Editing an antibody Fv against an AP2 domain-containing protein from Trichococcus

The binder covers a helix near the C-terminus of the target, together with neighboring strands and loop residues, a surface that mixes aromatic, aliphatic and charged side chains. All structures and effects on binding described here come from computation, and none has been tested by experiment.

Target sequence: MIFWLKSDKTNAEYTELNVYKRGILMGGISHHKDDDFWQWWVEGVGKKKTRKMYKEATEDEARRAVEYEI

Starting Fv: VH: QVQLKESGPGLVAPSQSLSITCTVSGLDIEGYSFNWVRQPPGKGLEWLGMILPTERLSYNSTLKSRLSISKDNSKSQIFLKMNSLQTIDDARYYCVRLDVVLPSFDYWGQGTLVTVSA VL: QAVVTQESALTTSPGETVTLTCRSSTGAVTTSNYANWVQEKPDHLFTGLIGATSYRIPGVPARFSGSLIGDKAALTITGAQTEDEAIYFCALDYDKVWVFGGGTKLTVL

A model of the two together, with the target as the first chain:
Amino acid sequence: MIFWLKSDKTNAEYTELNVYKRGILMGGISHHKDDDFWQWWVEGVGKKKTRKMYKEATEDEARRAVEYEI
Amino acid sequence: QVQLKESGPGLVAPSQSLSITCTVSGLDIEGYSFNWVRQPPGKGLEWLGMILPTERLSYNSTLKSRLSISKDNSKSQIFLKMNSLQTIDDARYYCVRLDVVLPSFDYWGQGTLVTVSA
Amino acid sequence: QAVVTQESALTTSPGETVTLTCRSSTGAVTTSNYANWVQEKPDHLFTGLIGATSYRIPGVPARFSGSLIGDKAALTITGAQTEDEAIYFCALDYDKVWVFGGGTKLTVL
């Protein structure tokens, strides 16, 4: 079972949604107000403390990409 | 326009390792999954494994101990290494893209023939 | 390991509707299996047709459609053409491990 929650990092300029599987944070998607794309990421991917970000054109596409990965 | 092209050794002696390179043109490979699939002469398709955009790996469970998949995003290349080849590994080996948004095997390479013989 | 089963062969005629099926040994096929359909023509020409159960890959003729029928995935060719004579493989995803079916040889007479 997976579920999405809006991150408390969300504000007027930036939207972030996080996805949980069995209560564990697995990744998320984000969008800056003026960008024409959504970013997505999976926990534990990237170097050291830098999160690796990927792009999709829409919120739905970004969600699906994360969901396939997790 | 997207093209996937496999390049391999053709002939492999028994017990040797196989290395195949898939070179992708027309696309940034980072956001897609790439899969290796083989077809023995006169037989069906066998999925070998894949590398996801995040570089997570998954392998055919019966072949897992002999397989290694990797990629180099900057070169637009995906690699297959397979150890301990025998004649049962005779096949055409394909590089196949999987779109992770709507999981679909949408681009296929032409395949490269591998024959195991002394 | 899961086994994916398809009809060995089917025969149809130009203009007819034909349905190919894809069965999982583990139970009913669901959308979580992301059923794919792939066409093989001579000489080793593979073309993806359907992904994610029902998504028609861009460039694929509209006569091809994918669905779930009962407990199986299905590929329906509505108005078969002689050029559709080919081998059709389905593939199912089992939590990131894909399994291909044995293929169905479709003859169009």

Heavy- and light-chain residues carry the prefixes H: and L:, while target residues carry none. Numbering is sequential along each chain. Each mutant is built on, and compared with, the best design so far, called the baseline.

The first mutant changes H:Val100 and H:Val101, both in CDR-H3, to Tyr. H:Val100 packs on Ala65 and Tyr68, and H:Val101 on Glu56, Glu61 and Arg64. Predicted affinity is much lower. The rings find new partners, H:Tyr100 hydrogen bonding to Glu69 and H:Tyr101 to Asp60, so the contacts do not explain the loss, although one or both may be too bulky.

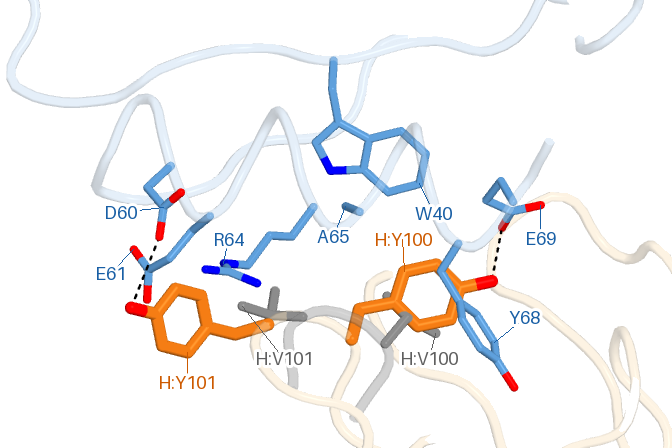
H:Val100 and H:Val101 to Tyr near Asp60, Tyr68 and Glu69, with old side chains gray, new ones orange and target residues blue. Only one of the repeated predictions is pictured each time, with dashes for its possible hydrogen bonds; the text counts only contacts that most of the models share.

The next takes H:Leu102, which grazes Arg64, to Tyr, and L:Lys96 of CDR-L3, which packs on Tyr68 and hydrogen bonds to its backbone, to Arg. Predicted affinity is higher, and both edits enter the baseline. H:Tyr102 packs on Arg64, while L:Arg96 adds a bond to the Glu67 backbone. A guanidinium group plausibly suits the exposed carbonyls at a helix end, but either edit could account for the gain.

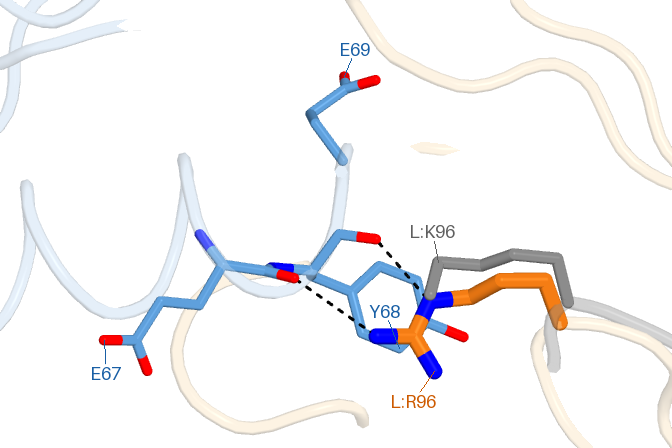
L:Lys96 to Arg, beside Glu67, Tyr68 and Glu69.

Another mutant combines H:Glu30 to Asp, H:Tyr102 to Ser, L:Ile57 to Val and L:Arg96 to Tyr. H:Glu30, in CDR-H1, forms a salt bridge with Lys52, and L:Ile57 has no steady target contact. The combination has lower predicted affinity. The bridge survives and L:Tyr96 bonds to the backbone from Tyr68 to Ile70, but H:Ser102 leaves Arg64. The lost packing or the lost positive charge may be responsible.

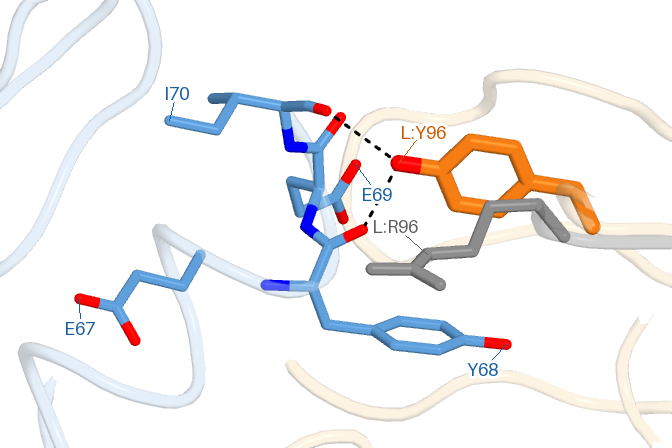
L:Arg96 to Tyr, with target residues Glu67 to Ile70.

On its own, H:Glu30 to Asp shortens the partner of Lys52. Predicted affinity is essentially unchanged, and the baseline stands. The salt bridge persists, suggesting that either acid can serve.

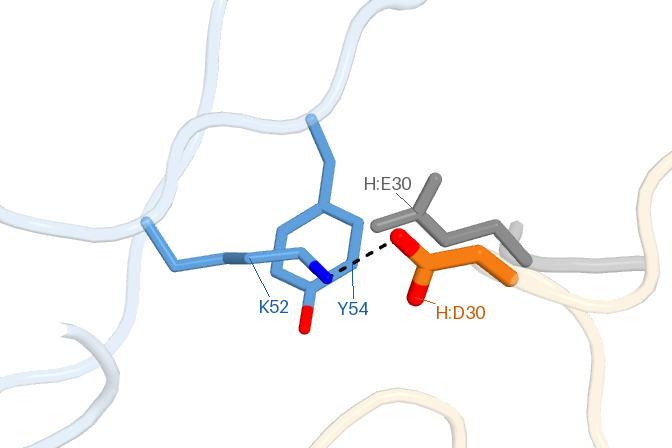
H:Glu30 to Asp, near Lys52 and Tyr54.

H:Met50 to Tyr, H:Arg56 to Asn, H:Leu98 to Met and H:Val100 to Asp come together. H:Arg56 bonds to the Glu69 backbone, and the others pack on Tyr68. Predicted affinity is far lower, and the model cannot place the binder reliably. Burying an acid near Glu69 could be costly, but no single edit can be blamed.

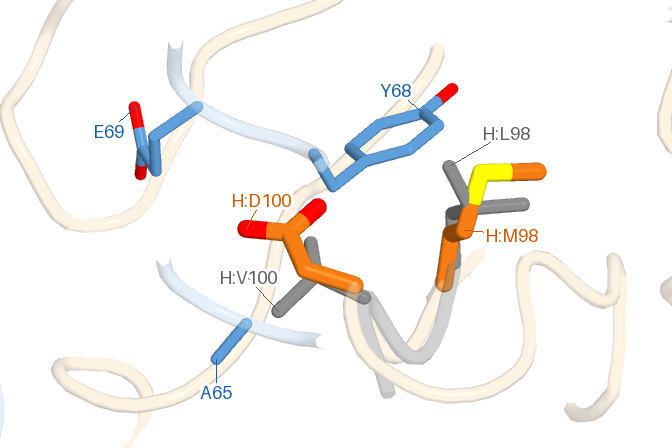
H:Val100 to Asp and H:Leu98 to Met, laid onto the earlier pose near Ala65, Tyr68 and Glu69.

H:Glu30 to Asp is then paired with H:Leu52 to Ala, which trims a CDR-H2 residue lying against Tyr68 and Glu69. Predicted affinity stays about level, and neither edit is kept. H:Ala52 only brushes Glu69, and H:Thr54 loses its backbone bond to that residue, so these contacts appear dispensable here.

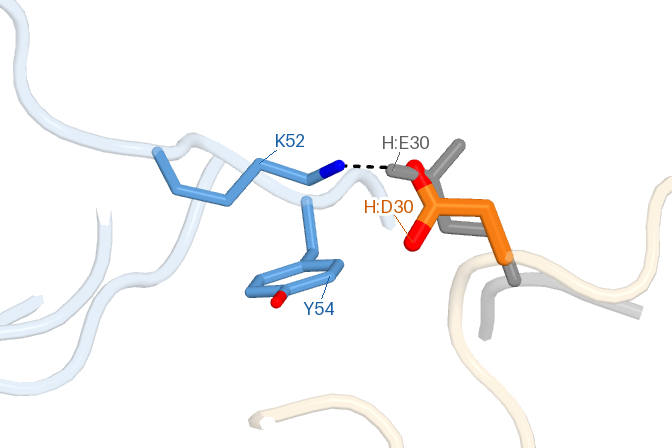
H:Glu30 to Asp in the double mutant, with Lys52 and Tyr54.

L:Arg96 to Phe replaces the side chain that bonds to the Glu67 and Tyr68 backbone. The result is a much lower predicted affinity. The ring packs on Tyr68 and Glu69 but donates no hydrogen bonds, and packing seems a poor substitute.

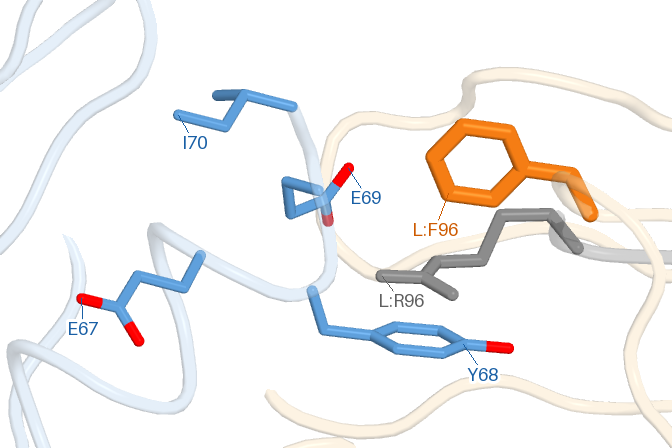
L:Arg96 to Phe, alongside Glu67, Tyr68, Glu69 and Ile70.

L:Arg96 to Leu puts an aliphatic group against the same stretch of backbone. Predicted affinity is lower. Only packing on Tyr68 remains, again suggesting that the bonds or the charge matter.

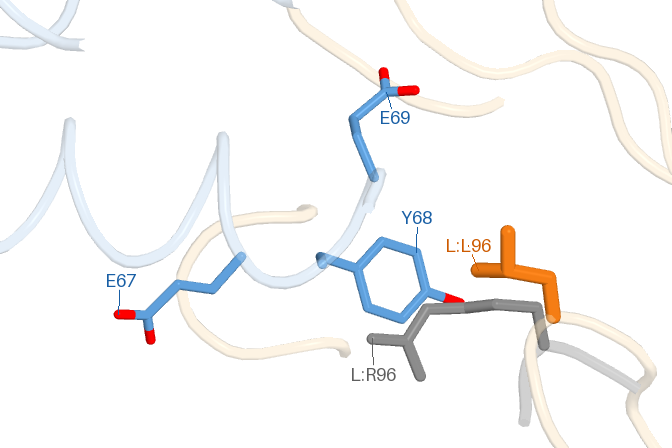
L:Arg96 to Leu, near Glu67, Tyr68 and Glu69.

The following mutant changes H:Glu30 to Tyr and L:Arg96 to Gly, altering the partners of Lys52 and of the helix end. Predicted affinity is far below the baseline's. H:Tyr30 packs on Lys52 and Tyr54 and bonds to the Met53 backbone, while H:Glu55 takes over the salt bridge. L:Gly96 makes no steady contact, a likely source of loss given the single mutants at that position.

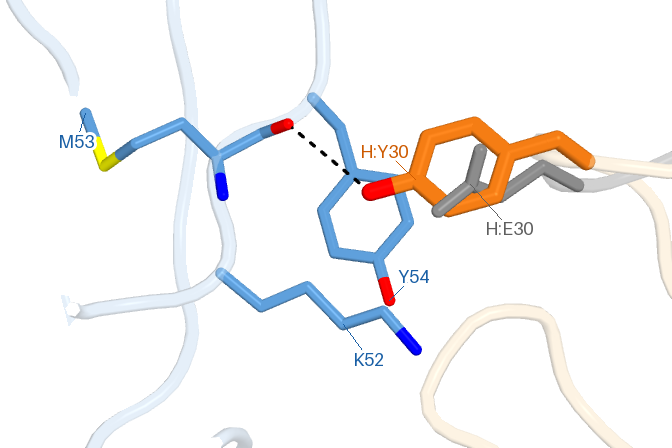
H:Glu30 to Tyr, with Lys52, Met53 and Tyr54.

H:Thr54 to Leu alters a CDR-H2 residue that sits among Trp40, Val42, Val45 and Tyr54 and hydrogen bonds to Glu69 through both side chain and backbone. This mutant has much lower predicted affinity. Leucine keeps the packing and reaches Lys52, but the bonds disappear. The site probably needs a small, polar side chain despite its hydrophobic walls.

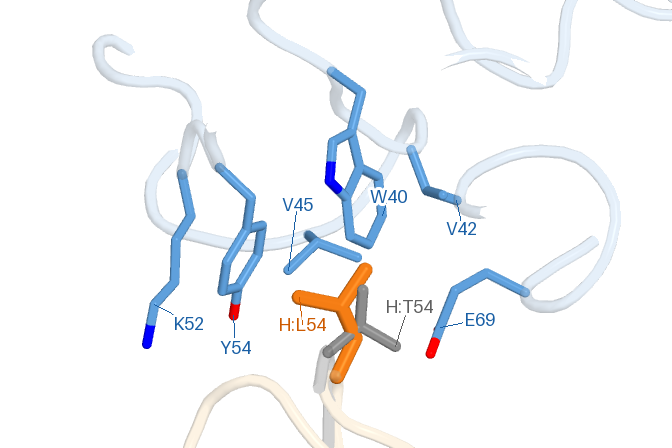
H:Thr54 to Leu, among Trp40, Val42, Val45, Lys52, Tyr54 and Glu69.

H:Thr54 to Met places a more flexible side chain in that pocket. Predicted affinity is again far lower. Methionine retains the backbone bond and extends to Trp41 and Lys52, but leaves Val45. Both replacements are larger than threonine and lack its hydroxyl, and either feature could explain the losses.

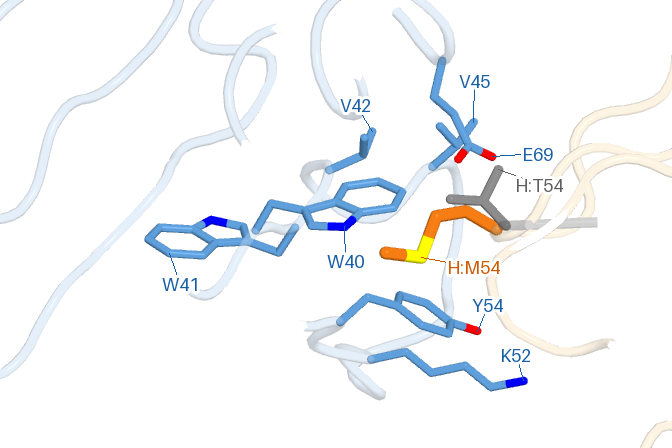
H:Thr54 to Met, with Trp40, Trp41, Val42, Val45, Lys52, Tyr54 and Glu69.

H:Leu52 to Tyr accompanies L:Asp93 to Ile. The leucine packs on Tyr68 and Glu69, and the aspartate, in CDR-L3, hydrogen bonds to Tyr68. Together they give a much lower predicted affinity. H:Tyr52 keeps the same partners, but L:Ile93 hardly reaches Tyr68, and the bonds from L:Arg96 shift to the Glu69 and Ile70 backbone. The polar network around Tyr68 appears disturbed.

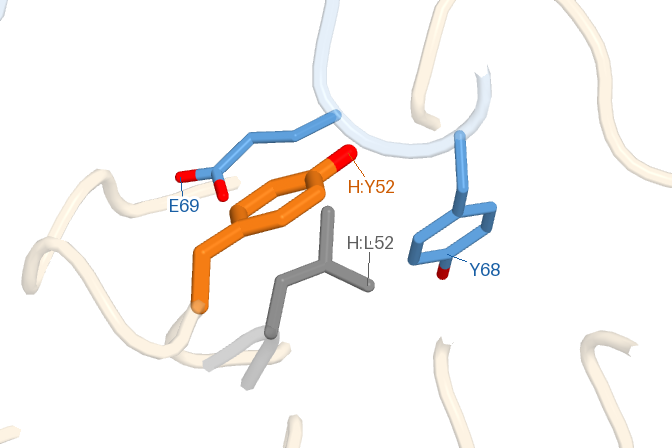
H:Leu52 to Tyr, against Tyr68 and Glu69.

H:Val100 to Ile adds a methylene group to the residue resting on Ala65 and Tyr68. Predicted affinity is higher, and this becomes the baseline. Isoleucine keeps those contacts and reaches Trp40, probably filling spare room between helix and strand without the bulk of a ring.

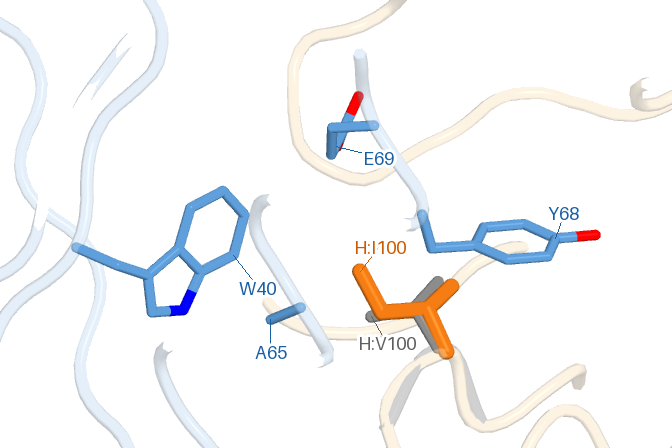
H:Val100 to Ile, near Trp40, Ala65, Tyr68 and Glu69.

H:Glu30 to Asp returns with H:Ser33 to Gly, H:Phe105 to Leu and L:Tyr55 to Lys. Of the old residues, only H:Glu30 steadily contacts the target, at Lys52. The set yields higher predicted affinity and is carried forward whole. H:Asp30 keeps the bridge, and the others remain out of contact. The contacts leave the gain unexplained, though an indirect effect on loop shape is possible.

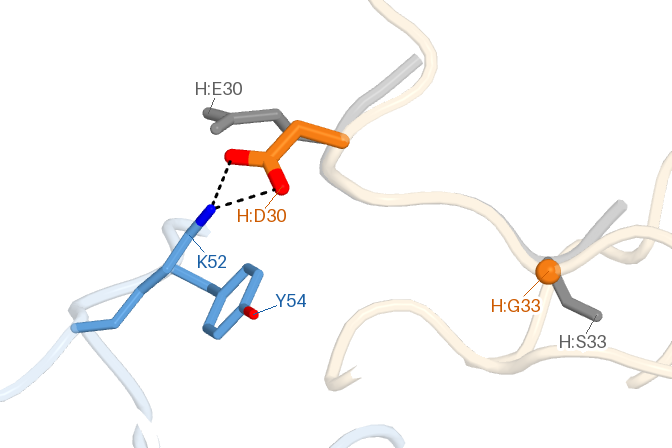
H:Glu30 to Asp and H:Ser33 to Gly, with Lys52 and Tyr54.

A further mutant carries H:Leu52 to Phe, H:Thr54 to Ser, H:Ile100 to Leu and L:Tyr34 to His. H:Thr54 occupies its pocket, and the others all touch Tyr68. Predicted affinity is lower. H:Phe52 and L:His34 keep their partners. H:Ser54 still bonds to Glu69 but packs only on Val45, and H:Leu100 loses Trp40 and Glu69. Thinner packing is a plausible cause, though the edits cannot be separated.

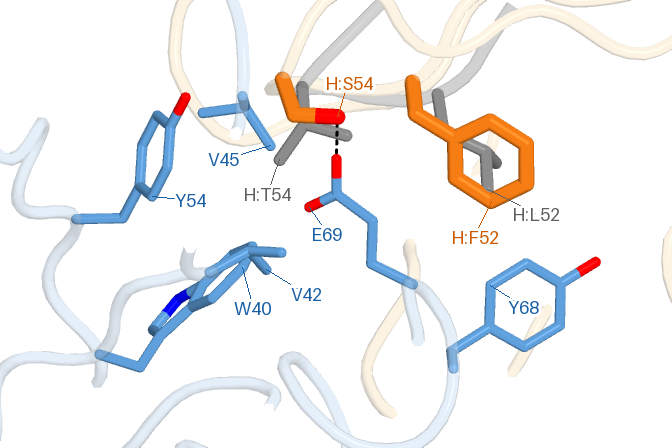
H:Thr54 to Ser and H:Leu52 to Phe, near Trp40, Val45, Tyr68 and Glu69.

H:Ile100 to Gly and H:Tyr102 to Ile change the residues packed against the Trp40 and Tyr68 patch and against Arg64, respectively. Predicted affinity for the pair is lower. Both new residues make only glancing contact, so CDR-H3 probably loses useful surface against the helix.

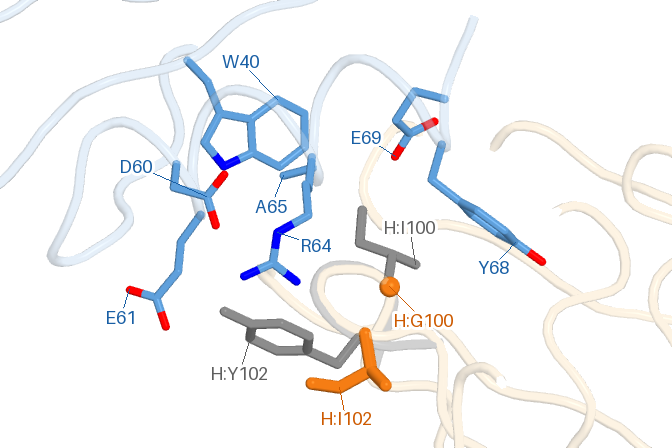
H:Ile100 to Gly and H:Tyr102 to Ile, with Trp40, Arg64, Ala65 and Tyr68.

L:Asp93 to Ile, made alone, replaces a hydrogen-bond partner of Tyr68. Predicted affinity is much lower. Isoleucine merely packs on the ring, while L:Arg96 again shifts to Glu69 and Ile70, coming close to the like-charged Lys21. The aspartate probably both anchors the tyrosine and helps position the arginine, and its removal could suffice to explain the earlier double mutant.

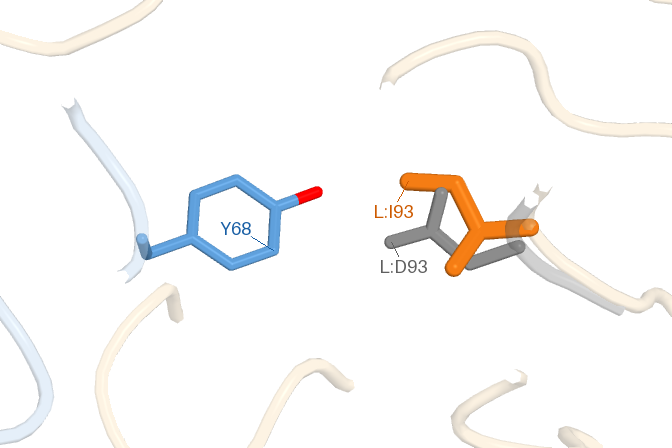
L:Asp93 to Ile, beside Tyr68.

The best design is therefore the baseline carrying H:Glu30 to Asp, H:Ser33 to Gly, H:Val100 to Ile, H:Leu102 to Tyr, H:Phe105 to Leu, L:Tyr55 to Lys and L:Lys96 to Arg. Its predicted affinity is much higher than that of the starting Fv, and its interface is modeled with confidence.

Final Fv: VH: QVQLKESGPGLVAPSQSLSITCTVSGLDIDGYGFNWVRQPPGKGLEWLGMILPTERLSYNSTLKSRLSISKDNSKSQIFLKMNSLQTIDDARYYCVRLDIVYPSLDYWGQGTLVTVSA VL: QAVVTQESALTTSPGETVTLTCRSSTGAVTTSNYANWVQEKPDHLFTGLIGATSKRIPGVPARFSGSLIGDKAALTITGAQTEDEAIYFCALDYDRVWVFGGGTKLTVL

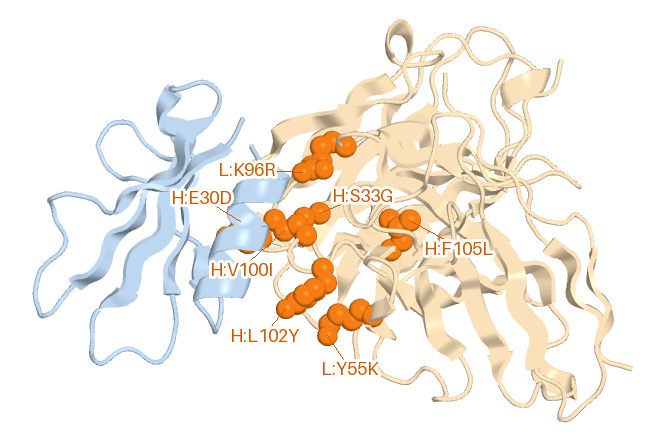
The final complex, with the target pale blue, the binder pale orange and side chains that differ from the start as orange spheres.

The predictions favor a binder that surrounds Tyr68, with H:Met50, H:Leu98, H:Pro103 and L:Tyr34 packing on it and L:Asp93 and L:Trp98 hydrogen bonding to it. They favor a long, positive donor such as L:Arg96 at the helix end, the small hydroxyl-bearing H:Thr54 beside Glu69, and the branched aliphatic H:Ile100 reaching toward Trp40. H:Tyr102 against Arg64 belongs to the best design, although it is never tested alone. Either acid serves at H:30 opposite Lys52, and H:52 tolerates alanine. The changes to avoid are nonpolar replacements at H:54, L:93 and L:96, paired tyrosines at H:100 and H:101, and stripping back the CDR-H3 side chains that meet the helix.